# Swapping nanobody side chains against an FkbM family methyltransferase

A phenylalanine on a helix sits at the heart of this site on a Pseudomonadota FkbM family methyltransferase. The binder is a 113-residue nanobody. All structures and binding changes here are computed, and none has been measured.

Target sequence: MLYETKDNFKIYLDLRQYHMTFGIFNGQYEKFDIDIIKAVTPDKGVFFDVGGNVGYYSLSVATKPNFSGKIVSFEPLPHLWNLFSKSIVENKLSKIVTVHKLALADAPGTMELNTAEHTVNAGATSLIAGSGNTKSERSTKVETLDAMAKGLKPDSIKIDIEGAEGLFFAGAVKTIPASNPTMLVEVNREVLATLSKTTPGRIFDRLAGWGYEVWEVLEDSVRQLPTPQAIDTAFPAGRVANILAIHPDRKRDVAERLKTLNLTL

Starting nanobody: QVQLQESGGGLVQAGGSLRLSCAASGNTLRGKPMGWYRQAPGKEREFVAAIGKGGNTLYADSVKGRFTISRDNAKNTVYLQMNSLKPEDTAVYYCASPDGGYWGQGTQVTVSS

Here is the predicted structure of the unmutated complex.
Amino acid sequence: MLYETKDNFKIYLDLRQYHMTFGIFNGQYEKFDIDIIKAVTPDKGVFFDVGGNVGYYSLSVATKPNFSGKIVSFEPLPHLWNLFSKSIVENKLSKIVTVHKLALADAPGTMELNTAEHTVNAGATSLIAGSGNTKSERSTKVETLDAMAKGLKPDSIKIDIEGAEGLFFAGAVKTIPASNPTMLVEVNREVLATLSKTTPGRIFDRLAGWGYEVWEVLEDSVRQLPTPQAIDTAFPAGRVANILAIHPDRKRDVAERLKTLNLTL
Amino acid sequence: QVQLQESGGGLVQAGGSLRLSCAASGNTLRGKPMGWYRQAPGKEREFVAAIGKGGNTLYADSVKGRFTISRDNAKNTVYLQMNSLKPEDTAVYYCASPDGGYWGQGTQVTVSS
Repeated sequence: MLYETKDNFKIYLDLRQYHMTFGIFNGQYEKFDIDIIKAVTPDKGVFFDVGGNVGYYSLSVATKPNFSGKIVSFEPLPHLWNLFSKSIVENKLSKIVTVHKLALADAPGTMELNTAEHTVNAGATSLIAGSGNTKSERSTKVETLDAMAKGLKPDSIKIDIEGAEGLFFAGAVKTIPASNPTMLVEVNREVLATLSKTTPGRIFDRLAGWGYEVWEVLEDSVRQLPTPQAIDTAFPAGRVANILAIHPDRKRDVAERLKTLNLTL
Repeated sequence: QVQLQESGGGLVQAGGSLRLSCAASGNTLRGKPMGWYRQAPGKEREFVAAIGKGGNTLYADSVKGRFTISRDNAKNTVYLQMNSLKPEDTAVYYCASPDGGYWGQGTQVTVSS
């Protein structure tokens, strides 16, 4: 279903993802989180969209005023990748936005897609597959971010891969420290434990090891999480939300950009 | 918590019309997107229509031009006007507040040829 958003781009919606589709339709789907990633991505910057789904984050960044940068997205589910690809063409964004039909994790391999909510471990990694159960959705290619970046240095990254975030970071050990991107990361304790065999506190330790500050994204504000215990407390079972990871080398620039949202770091 | 109750279903001949109603209780529908879904026997539940808080609408291609979704926030009610009904429209129709995960019990619509 092709829909024209209030943000002046067209998107092919997956009507089976009713929460996302109705949120987009009402202009409220992760609006604060979208506004953050748009603000922290420079006009000529490079944005990586990991778990691109139907492309809402990528298209929102690509169509922000004065954007002339580059977007690289990764979506392993063939149906979602196809909708996203069609939306890129519909908006004439093929020179700015690229979407790869693959999953990002800790090593190259394959991932099974046709077992809903099962842990996926194919060759080097496993991911929880979505709702597809046709033969064309049985498996997908898995790569690392370090292999796929190909010398690009992202200024910002969105990571929402439903529990594979720990595996993603393990495959990004060259790219992330080389460019210190500002990152928006989904945290869901249960699926992190299941798929990445990790915890919010261990995600914090990885980010802190690269020098990052970690901020909790609330409904209309952000709050620093200064310790692994703070993130573990903030993300109990049943809570799903984003954190914002800011490297000190970018903090002055990010803080200035976030003033457009009435945020103070 | 929202409770949704559909009404207005029934048996109608092809080319006929029905108006479905969805009354909400326990909380207001104001500011929430609302939708209609349907499920025919042996088929997956499918999208029919949606209405946003600003009154903007979205329709499945199979019903566009024949069905009209509307809302009355004062009555806390959502409507589906169904015109030019076809046998293929035979299904249980569900009202939903999808972002809150609330669904009605459904109302049967049967279109005879």

Numbering is sequential along each chain, with no antibody scheme applied. That phenylalanine is target F22, initially surrounded by binder P33, Y37, F47, A50 and P98. Each trial modifies the best design so far, called the incumbent.

## G35K/T57K

Binder G35 in CDR1 grazes target F22, and T57 in CDR2 grazes F25. The pair is predicted to be severely damaging, with no reliable pose. Charged lysines may suit these aromatic surroundings poorly, though neither swap is isolated.

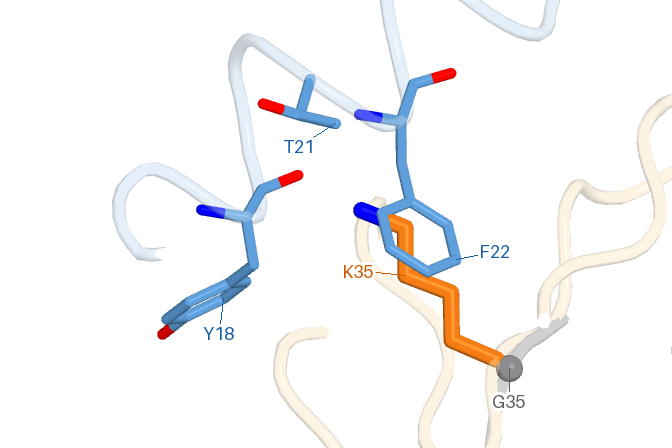
G35K overlaid on the earlier pose near target Y18, T21 and F22, with the old side chain gray, the new orange and the target blue. The close-ups each come from a single predicted structure, whose polar contacts are dashed; the text goes by what most predictions agree on, which may be fewer bonds.

## G52R

CDR2's G52 lightly touches target F25 and N26. Arginine ranks lower and yields no trustworthy pose, perhaps because it is too long for the space.

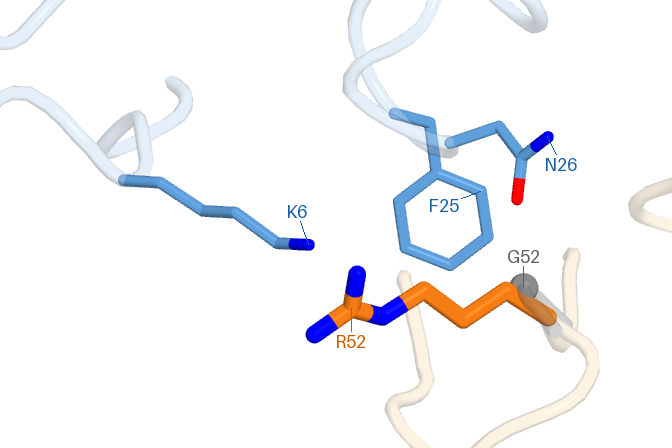
G52R beside target K6, F25 and N26.

## N56S

Binder N56, in CDR2, packs against target F25 and hydrogen-bonds to its backbone. Predicted affinity is lower with serine. The placement becomes uncertain, and the shorter side chain may fall short of the target.

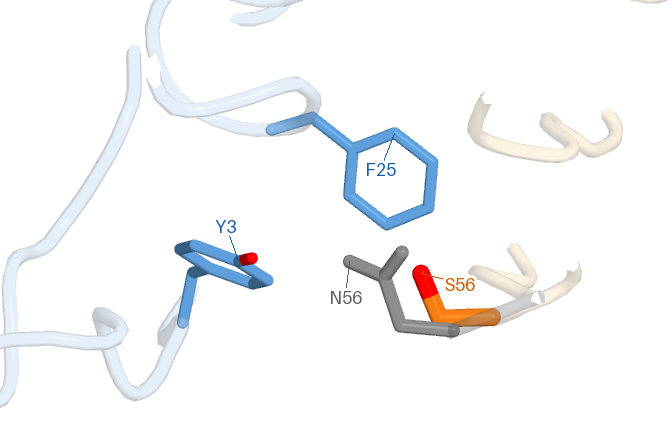
N56S with target Y3 and F25.

## L58N

CDR2's L58 rests on target M1 and F25. This swap is computed to be strongly unfavorable. No convincing complex emerges, plausibly because a polar amide replaces leucine poorly between two hydrophobic groups.

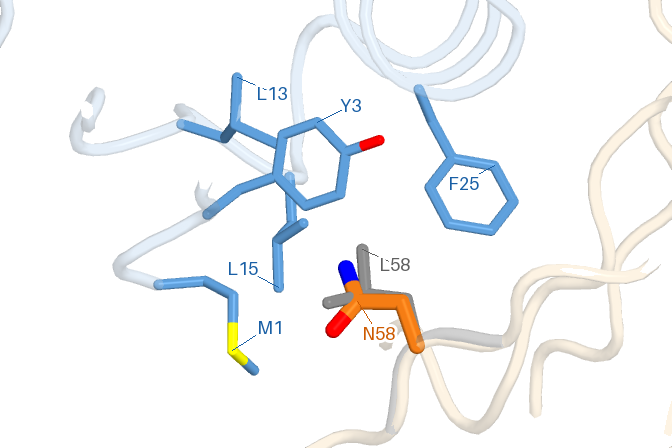
L58N overlaid on the earlier pose near target M1, L15 and F25.

## N56Y/P98F

Binder N56 bonds to target F25, while P98 in CDR3 lies against Y18 and F22. The variant ranks lower. Two added rings might crowd the interface, but the pose is too uncertain to tell.

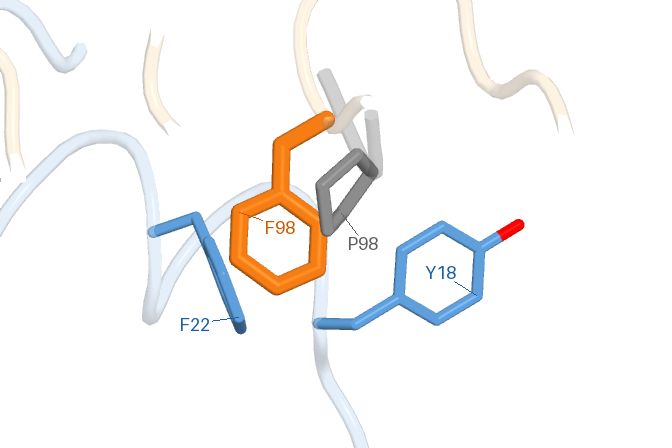
P98F overlaid on the earlier pose beside target Y18 and F22.

## G35L/N56K

These swaps replace the binder glycine skimming target F22 and the asparagine bonded to F25. Together they are predicted to be damaging. With no dependable pose, either leucine's bulk or lysine's charge could be responsible.

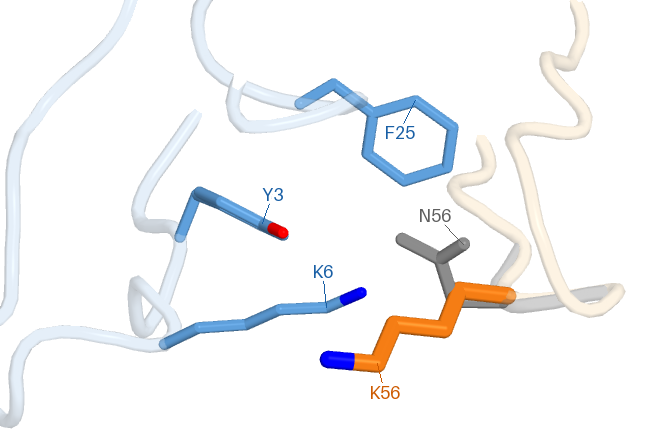
N56K overlaid on the earlier pose near target Y3, K6 and F25.

## G31L/N56D

CDR1's G31 brushes target N26, and binder N56 holds the F25 backbone. The combination is computed to be unfavorable and cannot be placed confidently. Aspartate lacks asparagine's hydrogen-bond donor, which may matter, as may losing the flexible glycine.

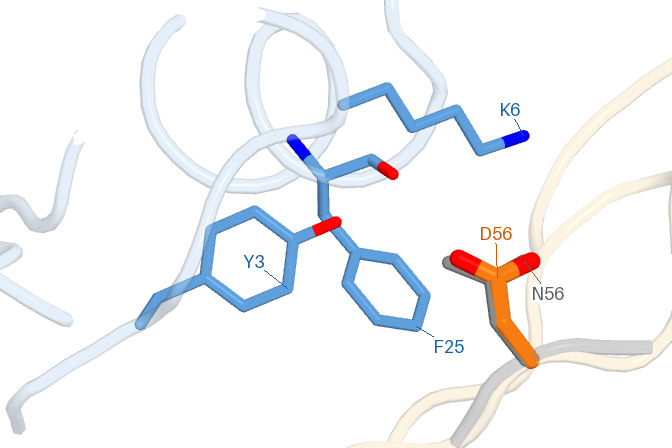
N56D overlaid on the earlier pose near target Y3, K6 and F25.

## P98A

Binder P98 nestles against target Y18 and F22. Alanine lowers predicted affinity and leaves the pose in doubt. Proline probably supplies both loop rigidity and a compact surface for those rings.

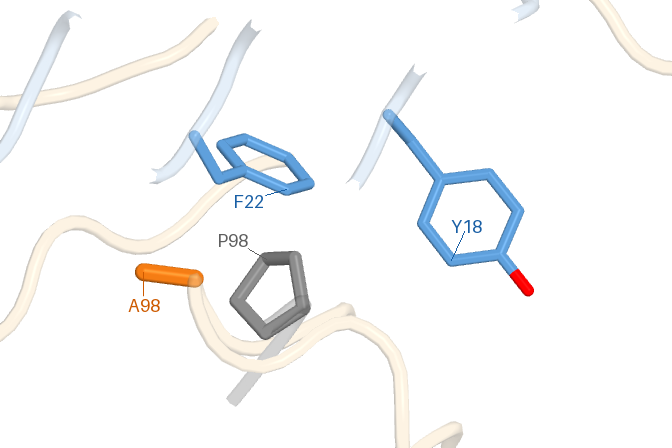
P98A next to target Y18 and F22.

## Y59A/D99S

CDR2's Y59 has marginal contact with target M1, as CDR3's D99 does with H19. Trimming both ranks lower, without a credible pose. Such faint contacts do not explain the loss, and the starting design remains the incumbent.

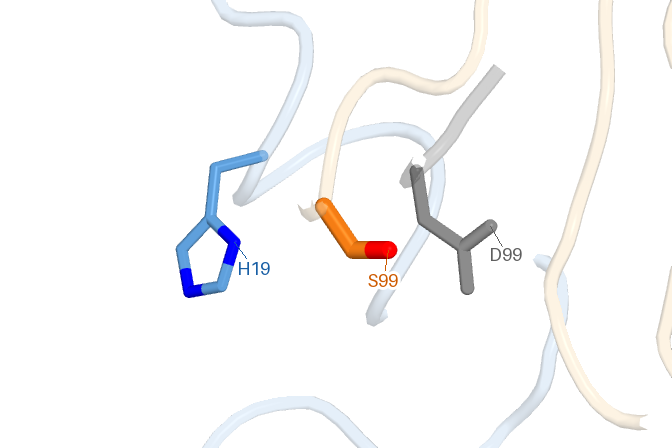
D99S near target H19.

## G52N/D99Y

Binder G52 skims target F25 and N26, and D99 only just reaches H19. Predicted affinity is much higher, and this variant becomes the incumbent.

Binder N52 now packs against target F25 and N26 and hydrogen-bonds to the F25 backbone. Y99 makes a backbone hydrogen bond with target H19 and covers H19, F22, G23 and Q28. Elsewhere, binder Y37 gains a hydrogen bond to the target L15 backbone, while F47 loses its packing on F22 and N56 its packing on F25.

A small amide appears to suit the exposed backbone, and a broad ring the helix surface. Because the swaps arrive together, their shares of the gain are unknown.

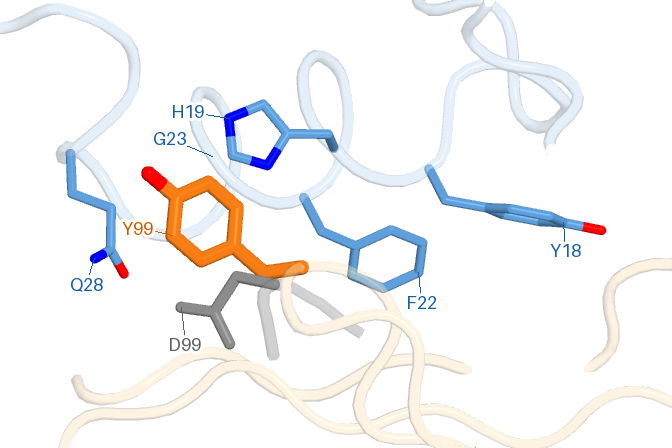
D99Y among target H19, F22, G23 and Q28.

## N52K

The incumbent's N52 bonds to the target F25 backbone and packs against F25 and N26. Lysine is predicted to be very damaging, leaving no reliable pose. Like arginine earlier, it is probably too long for this close contact.

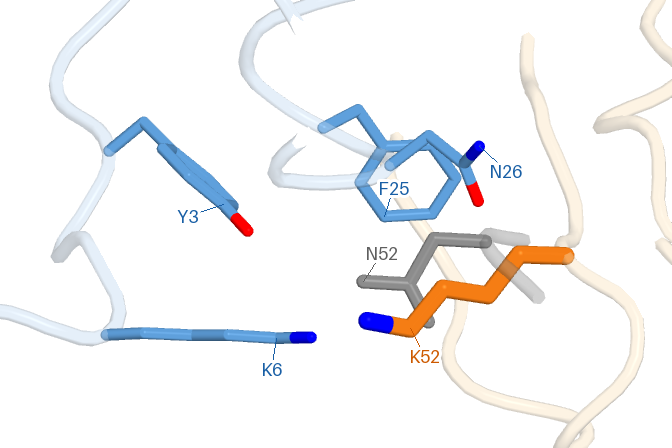
N52K near target Y3, F25 and N26.

## A50W/T57L

CDR2's A50 sits against target F22 and F25, and T57 lies at the edge of F25. This pair ranks far lower, and its placement is unresolved. Tryptophan may overfill alanine's niche, although the leucine could also contribute.

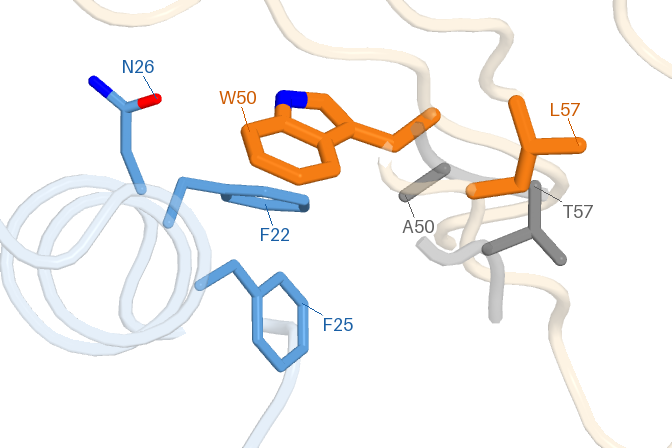
A50W/T57L with target F22, F25 and N26.

## L58V

Binder L58 spans target M1 and F25. Valine is computed to be highly unfavorable and gives no secure pose. Since it and asparagine both fare badly, the position seems to need leucine's reach and shape as well as its hydrophobicity.

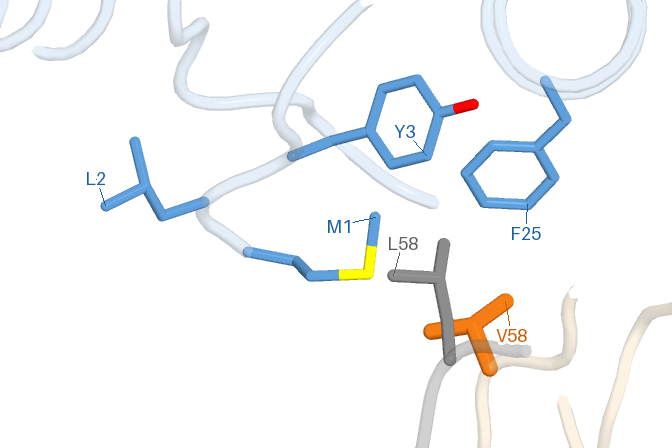
L58V beside target M1, Y3 and F25.

## G31N/P33V

In the incumbent's CDR1, G31 makes a backbone hydrogen bond with target N26, and P33 packs against F22 and N26. Predicted affinity is lower after these swaps.

Binder N31 keeps the bond, V33 adds contact with target F25, and F47 regains F22. However, binder Y37 loses its bond to target L15, and P98 loses its packing on Y18. A small shift in seating may cost more than the local gains return.

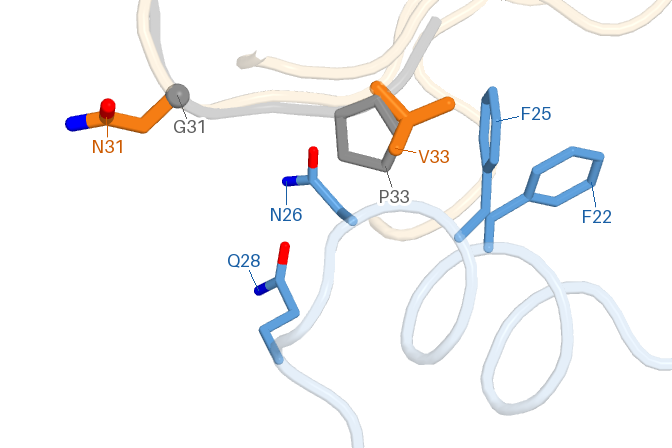
G31N/P33V near target F22, F25, N26 and Q28.

## N56E

In the incumbent, binder N56 retains only a glancing contact with target F25. Glutamate is predicted to be advantageous, making this the new incumbent.

E56 hydrogen-bonds to target Y3, on a strand, and packs against Y3 and F25. Its extra length over asparagine probably brings an acceptor within reach of the tyrosine. The earlier swaps here were made before N52 was available to bond to F25, so they are not directly comparable.

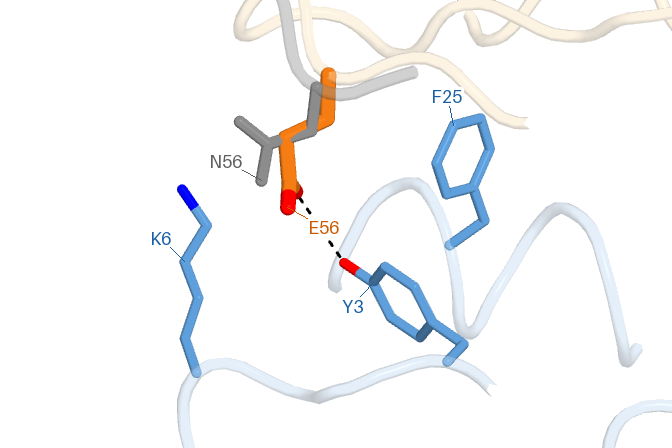
N56E with target Y3, K6 and F25.

## N52H

Binder N52 still packs against target F25 and N26 and bonds to the F25 backbone. Histidine ranks much lower, with no believable pose. Its ring can donate a hydrogen bond, but likely lacks the amide's compact fit.

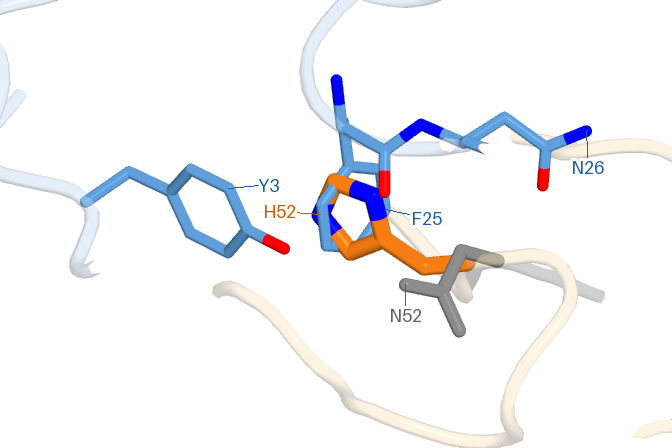
N52H overlaid on the earlier pose near target Y3, F25 and N26.

## What this target wants

The best design carries G52N/N56E/D99Y. It ranks far higher than the start, and its interface is predicted with confidence.

Final nanobody: QVQLQESGGGLVQAGGSLRLSCAASGNTLRGKPMGWYRQAPGKEREFVAAINKGGETLYADSVKGRFTISRDNAKNTVYLQMNSLKPEDTAVYYCASPYGGYWGQGTQVTVSS

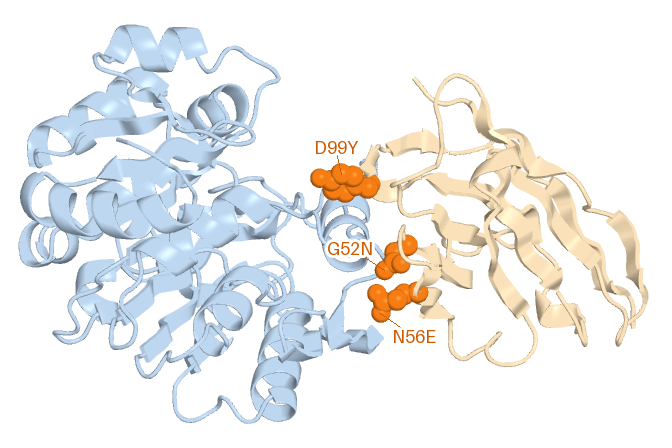
The final complex, with the target pale blue, the binder pale orange and the side chains changed from the start as orange spheres.

The predictions favor compact, nonpolar side chains against the target's aromatic patch: binder P33, A50 and P98 around target F22, and L58 across M1 and F25. They also favor asparagine at binder 52 for the F25 backbone, paired with tyrosine at 99 over target H19, F22, G23 and Q28. With that pair in place, glutamate at binder 56 reaches target Y3.

Binder G31 and K53 add backbone hydrogen bonds with target N26. The framework contributes too, although these positions go untested: Y37 bonds to target L15, E44 forms a salt bridge with R16, F47 packs against M1 and L15, and W103 against Y18.

The predictions disfavor arginine, lysine or histidine at binder 52, asparagine or valine at 58, and alanine at 98. Added bulk at 31, 35, 50, 57 or 98 and replacement of P33 also look risky, but that evidence comes only from paired swaps.